# Mutating an antibody Fv against a GIY-YIG domain-containing protein

Target, a GIY-YIG domain-containing protein from Alphaproteobacteria: MPIIGNKLAFTRKNIDNAPDEPGVYALYVGGHLIYYGQSKTSIRRDLRDHLAGGMGECTAIATIYDRELALKPPTRQRDLLDEYKRAYGVLPHCNAEALNK

Starting Fv, numbered sequentially along each chain: VH: EVQLQESGPSLVKPSQTLSLTCSVTGDSKSIGFWSWIRKFPGNKLEYMGYILDETFALYHPSLKSRISITRDTSKNQHYLQLSSVTTEDTATYYCANLSQKYWGEGTLVTVSA VL: DIVLTQSPATLSVTPGDSVSLSCRASQSVEDRLHWYQQKSHESPRLLIKYASQLESGIPSRFSGSGSGTDFTLSINSVETEDFGMYFCQQRFGDPWTFGGGTKLEIK

All structures here are computed, and every statement about binding is a prediction from a modeled interface, not a measurement.

Round 1. Mutating heavy-chain isoleucine 31 to phenylalanine lowers predicted affinity. The isoleucine only grazes target Glu57, and the ring only grazes His93. Nearby, heavy-chain Leu52 loses its backbone hydrogen bond to His93 and Phe33 leaves Cys58, so the added bulk may unsettle its neighbors. The starting design remains the current lead.

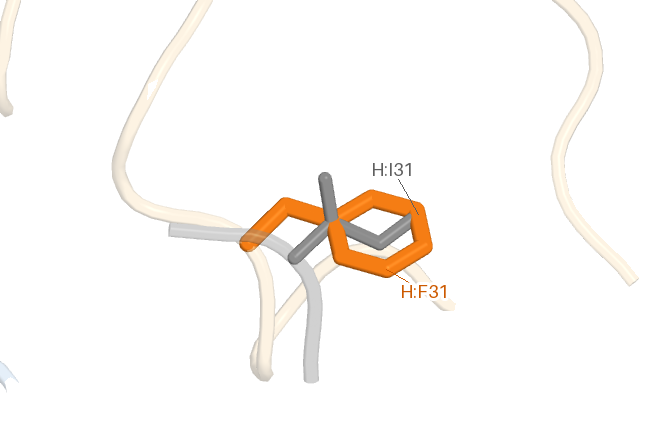
Heavy-chain isoleucine 31 to phenylalanine, with the old side chain gray and the new one orange; target residues, blue in close-ups, are too distant to appear. Here and below, any dashes link polar atoms that lie close in one sampled model; the text follows the consensus of the predictions, so the two can differ.

Round 2. Heavy-chain serine 30 to tyrosine, tyrosine 50 to histidine and asparagine 97 to valine, with light-chain arginine 32 to phenylalanine, rank far worse. No reliable pose emerges. The arginine had hydrogen-bonded to the backbone of target Leu51 and Ala60, which phenylalanine's side chain cannot do, but any of these mutations could be responsible.

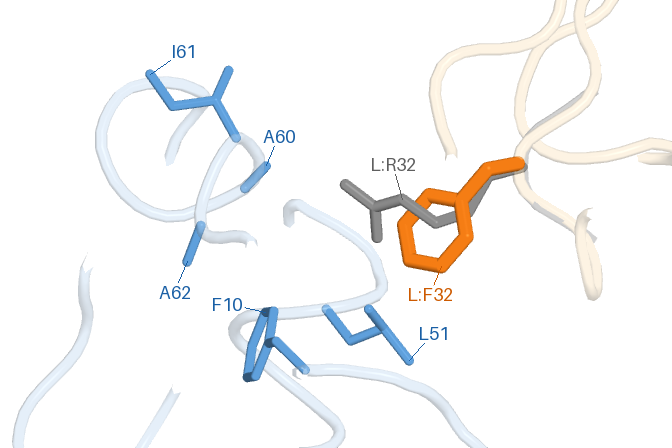
Light-chain arginine 32 to phenylalanine, overlaid on the earlier pose near target Leu51, Ala60 and Ile61.

Round 3. Heavy-chain phenylalanine 33 to isoleucine comes out far ahead in the prediction. The ring lay against target Cys58, Ile61 and His93; isoleucine keeps only His93, while heavy-chain Ile31 gains packing on Glu97. A smaller hydrophobic side chain may let the loop settle better, even though it touches less itself. This becomes the current lead.

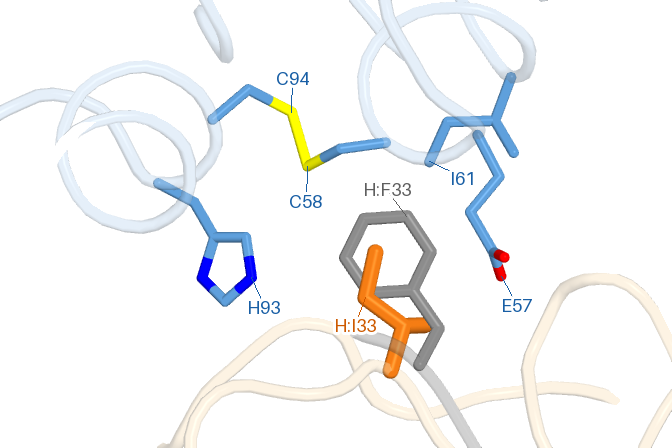
Heavy-chain phenylalanine 33 to isoleucine, near target Cys58, Ile61 and His93.

Round 4. Heavy-chain tyrosine 50 to phenylalanine, aspartate 53 to tyrosine and leucine 98 to glutamate, plus light-chain tyrosine 50 to phenylalanine, give much lower predicted affinity. Heavy-chain Tyr53 gains a hydrogen bond to the backbone of target Leu91. However, heavy-chain Glu98 gives up leucine's packing on Ile61 and sits near target Glu97, while light-chain Glu55 approaches target Glu57. Repulsion between these acids may outweigh the gains.

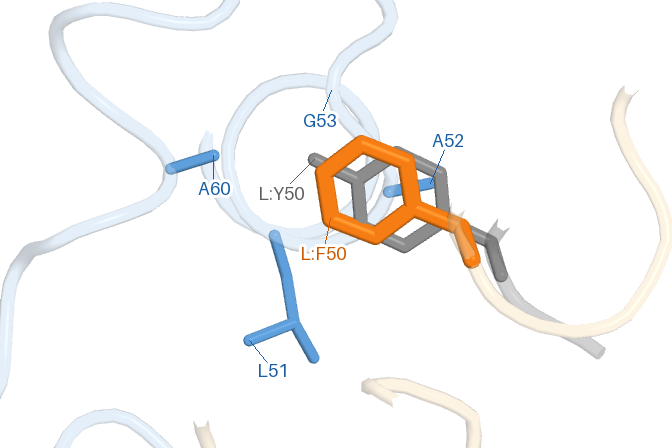
Light-chain tyrosine 50 to phenylalanine, near target Ala52, Gly53 and Ala60.

Round 5. Light-chain glutamate 30 to aspartate ranks about the same. The shorter acid keeps its packing and backbone hydrogen bond at target Arg12 but no longer reaches Thr11 or Lys13, suggesting that those outer contacts add little. The current lead keeps glutamate.

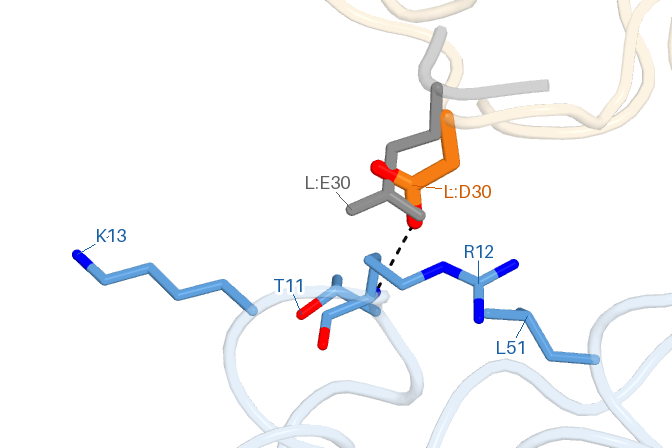
Light-chain glutamate 30 to aspartate, near target Thr11, Arg12 and Lys13.

Round 6. Heavy-chain lysine 29 to glutamate, leucine 52 to phenylalanine and phenylalanine 56 to leucine, with light-chain arginine 32 to asparagine, fall far behind in the prediction. The model cannot place this variant with confidence. The replaced residues had contacted target Val29, His32, Leu51 and His93, so several footholds change at once and no single cause can be picked out.

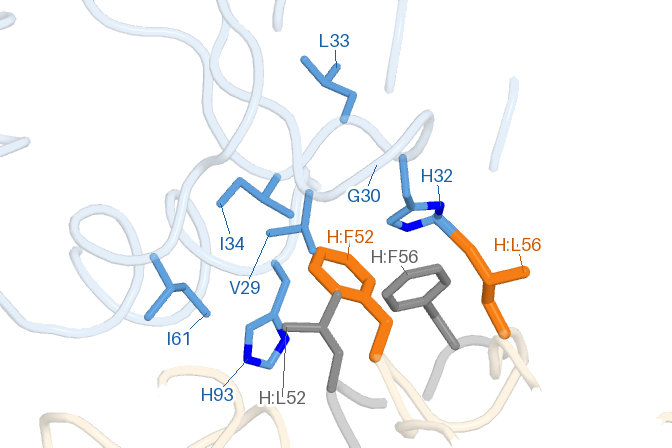
Heavy-chain leucine 52 to phenylalanine and phenylalanine 56 to leucine, near target Val29, His32 and His93.

Round 7. Heavy-chain phenylalanine 56 to serine is expected to reduce affinity sharply. The ring had covered Val29 and His32 on the target's strands, and without it no dependable pose is found. Small, polar serine probably cannot replace that broad nonpolar surface.

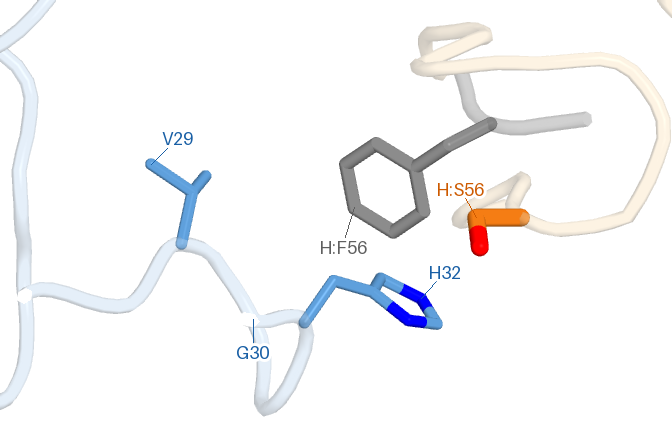
Heavy-chain phenylalanine 56 to serine, near target Val29 and His32.

Round 8. With heavy-chain serine 99 to proline, predicted affinity is higher. Proline gives up serine's hydrogen bond to target Glu57 but still rests against it. Heavy-chain Gly32 and Asp53 now hydrogen-bond to His93 in place of Leu52, and Ile33 gains Cys58. Proline restricts backbone motion and may hold its loop in a favorable shape. The current lead now carries Ile33 and Pro99.

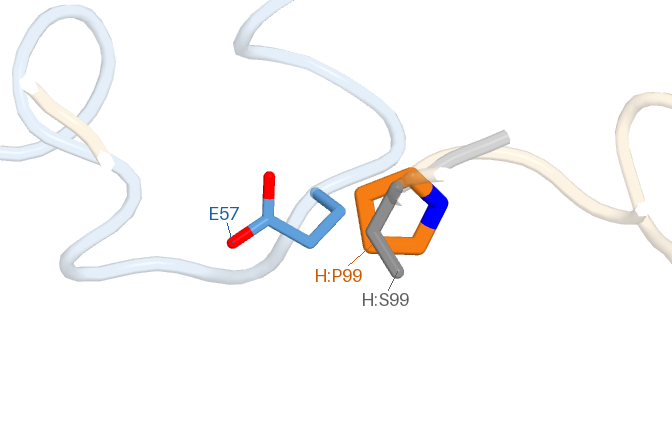
Heavy-chain serine 99 to proline, beside target Glu57.

Round 9. Heavy-chain aspartate 53 to leucine ranks far worse. Leucine still touches target His93 but cannot keep the hydrogen bond, and heavy-chain Leu98 loses Ile61. A bulkier, nonpolar side chain may fit poorly beside this histidine; how much the bond itself matters is unclear.

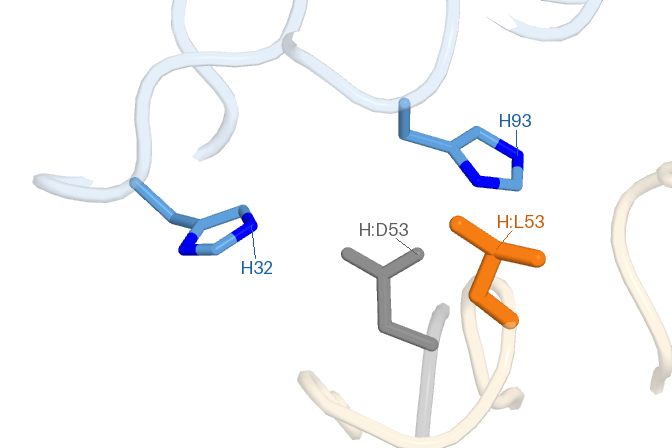
Heavy-chain aspartate 53 to leucine, near target His32 and His93.

Round 10. Heavy-chain isoleucine 33 to phenylalanine, aspartate 53 to glycine, leucine 98 to phenylalanine and proline 99 to threonine give far lower predicted affinity. The pose becomes uncertain. This set removes both earlier gains and puts rings at two positions that packed against target Ile61, so crowding is a plausible but untested cause.

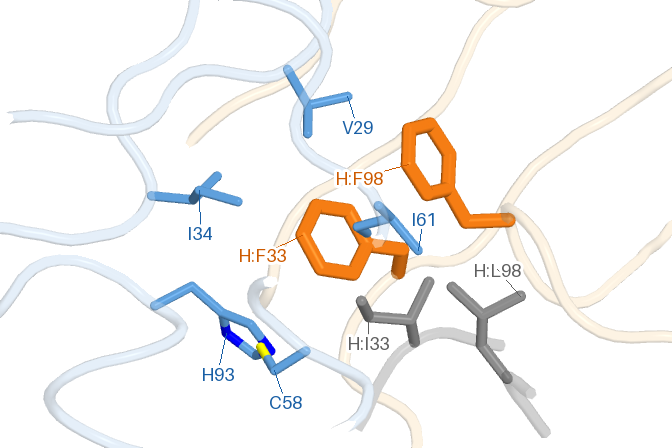
Heavy-chain isoleucine 33 and leucine 98, each to phenylalanine, near target Cys58, Ile61 and His93.

Round 11. Heavy-chain leucine 52 to isoleucine comes out behind in the prediction. Both side chains lie against target His93, so the contacts do not explain the drop. Isoleucine branches closer to the backbone and may fit the loop less comfortably.

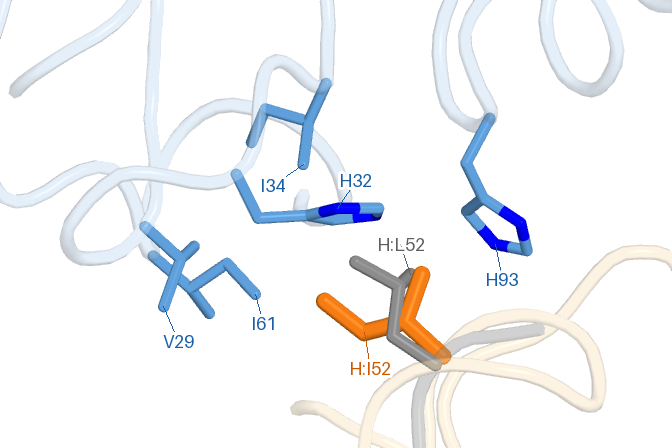
Heavy-chain leucine 52 to isoleucine, near target His32, Ile61 and His93.

Round 12. Light-chain arginine 32 to glutamate is expected to reduce affinity greatly. Arginine packed on target Leu51 and hydrogen-bonded to the backbone of Leu51 and Ala60; glutamate yields no trustworthy pose. Backbone carbonyls need hydrogen-bond donors, so a long donor probably matters here, consistent with the phenylalanine and asparagine variants.

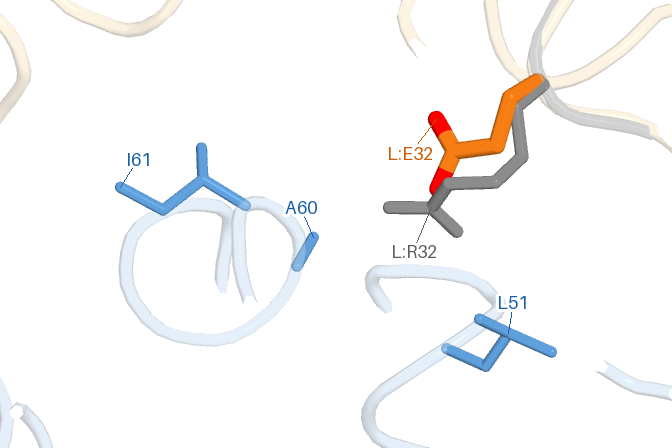
Light-chain arginine 32 to glutamate, overlaid on the earlier pose near target Leu51, Ala60 and Ile61.

Round 13. Heavy-chain glutamate 54 to aspartate and threonine 55 to serine, with light-chain glutamate 30 to aspartate and aspartate 31 to alanine, are expected to enhance affinity. Heavy-chain Asp54 gains a hydrogen bond to target His32, Gly32 adds a backbone bond to Glu97, and Ile31 settles on Glu57 and Cys58. These may offset losing light-chain Asp31's salt bridge to Arg12 and heavy-chain Asp53's bond to His93. Heavy-chain Ser55 makes no lasting contact. No mutation can take sole credit, and all four enter the current lead.

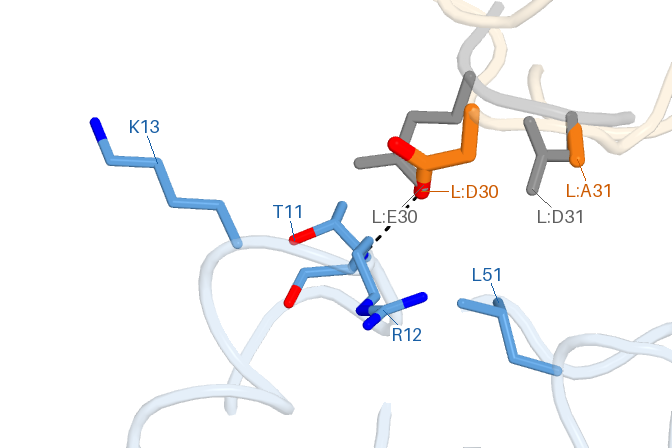
Light-chain glutamate 30 to aspartate and aspartate 31 to alanine, near target Thr11, Arg12 and Lys13.

Round 14. Heavy-chain glycine 32 to alanine, tyrosine 50 to isoleucine, leucine 52 to tyrosine and phenylalanine 56 to leucine rank far worse. Tyr52 reaches target Cys58 and Ile61, but position 32 loses its backbone bonds to His93 and Glu97, Ile50 scarcely meets Ile61, and Leu56 leaves Val29. The new contacts apparently do not make up for the old.

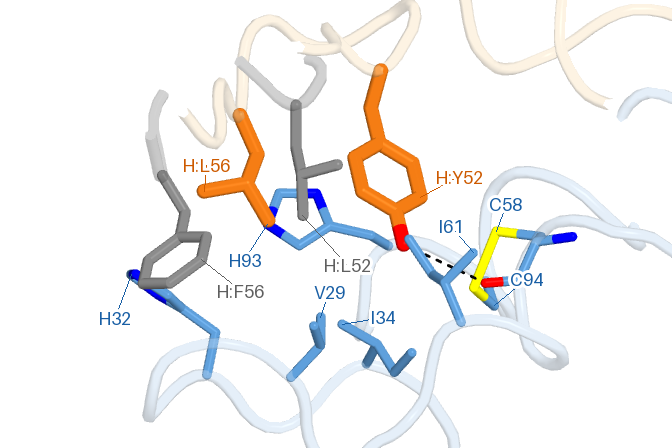
Heavy-chain leucine 52 to tyrosine and phenylalanine 56 to leucine, near target Val29, His32, Ile61 and His93.

Round 15. Heavy-chain isoleucine 31 to arginine and aspartate 53 to glycine, with light-chain aspartate 30 to glutamate and glutamine 53 to lysine, leave predicted affinity about unchanged. Glycine removes an acid near target Glu97, where the new arginine packs, and the lysine bonds to Ala52's backbone. Meanwhile, heavy-chain Gly32 and Asp54 lose their bonds to target His93 and His32, respectively. Gains and losses may cancel, and the current lead stands.

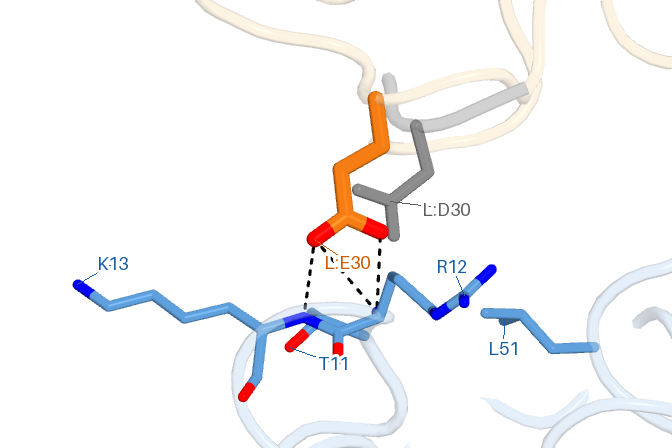
Light-chain aspartate 30 to glutamate, near target Thr11, Arg12 and Lys13.

Round 16. Heavy-chain isoleucine 33 to phenylalanine, on its own, lands far behind in the prediction. The ring adds target Cys58 and His93 to isoleucine's contact with Ile61, but heavy-chain Ile31 loses Glu57 and Cys58, and Gly32 loses its bond to Glu97. As round 3 suggested, bulk here seems to come at the neighbors' expense.

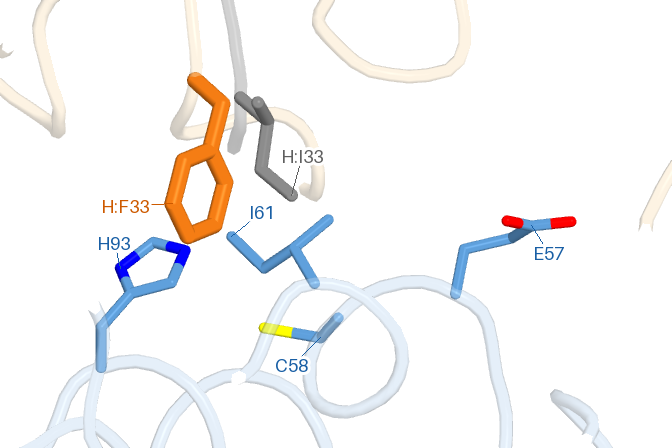
Heavy-chain isoleucine 33 to phenylalanine, near target Glu57, Cys58, Ile61 and His93.

Round 17. Heavy-chain isoleucine 31 to phenylalanine, glycine 32 to lysine and aspartate 54 to threonine, plus light-chain phenylalanine 92 to glutamate, lower predicted affinity. Threonine preserves the bond to target His32. However, Phe31 has no stable contact, Lys32 lacks glycine's backbone bonds to His93 and Glu97, and light-chain Glu92 only brushes Thr11. Any of these losses could contribute.

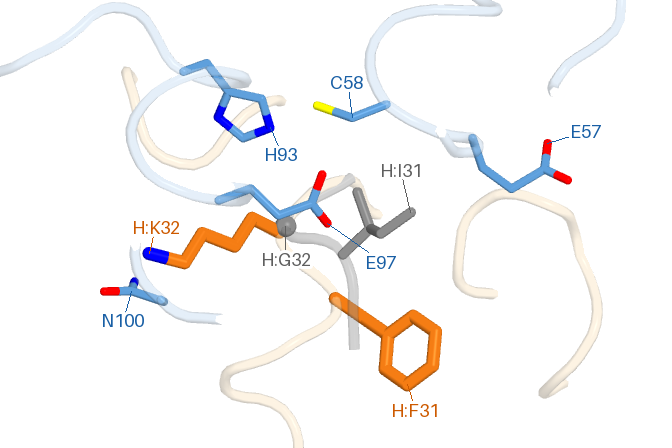
Heavy-chain isoleucine 31 to phenylalanine and glycine 32 to lysine, near target Glu57, Cys58, His93 and Glu97.

Round 18. Heavy-chain phenylalanine 56 to histidine ranks worse. Histidine stays against target His32 but loses Val29, and heavy-chain Ile31 slips off Glu57 and Cys58. The penalty is milder than serine's in an earlier lead, suggesting that a ring helps and a nonpolar ring helps more.

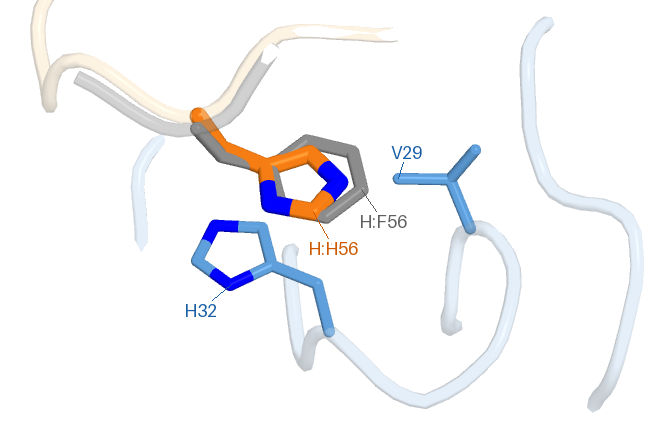
Heavy-chain phenylalanine 56 to histidine, near target Val29 and His32.

The best design overall comes from round 13 and ranks far better than the start, with a confidently modeled interface. It carries heavy-chain Ile33, Asp54, Ser55 and Pro99, and light-chain Asp30 and Ala31.

Final sequence: VH: EVQLQESGPSLVKPSQTLSLTCSVTGDSKSIGIWSWIRKFPGNKLEYMGYILDDSFALYHPSLKSRISITRDTSKNQHYLQLSSVTTEDTATYYCANLPQKYWGEGTLVTVSA VL: DIVLTQSPATLSVTPGDSVSLSCRASQSVDARLHWYQQKSHESPRLLIKYASQLESGIPSRFSGSGSGTDFTLSINSVETEDFGMYFCQQRFGDPWTFGGGTKLEIK

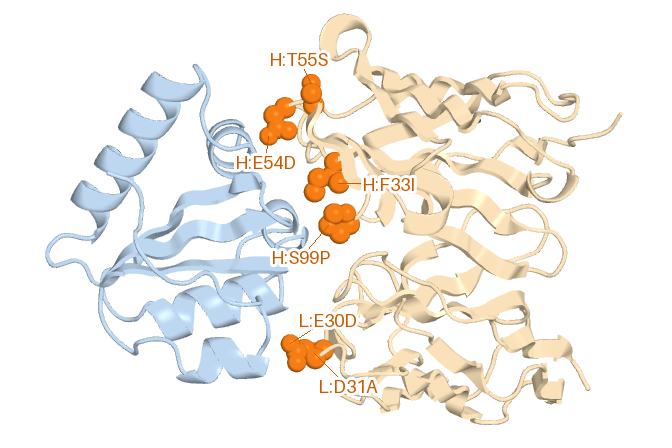
The final complex, with the target pale blue, the binder pale orange and side chains that differ from the start as orange spheres.

Against this target, the predictions favor closely fitted nonpolar packing. In the heavy chain, that means phenylalanine 56 over target Val29 and His32, leucine 52 against His93, compact isoleucine 33 at Ile61 and proline 99 beside Glu57. Heavy-chain Tyr50 and light-chain Trp96 also cover Ile61, though neither is tested alone.

The favored polar contacts include light-chain arginine 32 reaching the backbone of target Leu51 and Ala60, and either acid at light-chain position 30 beside Arg12. The best design also bonds heavy-chain Gly32 to target His93 and Glu97, and Asp54 to His32, although their separate contributions are unknown.

The predictions argue against phenylalanine at heavy-chain position 31 or 33, isoleucine at 52, leucine at 53, polar replacements at 56 and glutamate at light-chain position 32. More tentatively, they discourage new acids near target Glu57 and Glu97, and extra contacts that displace those of neighboring residues.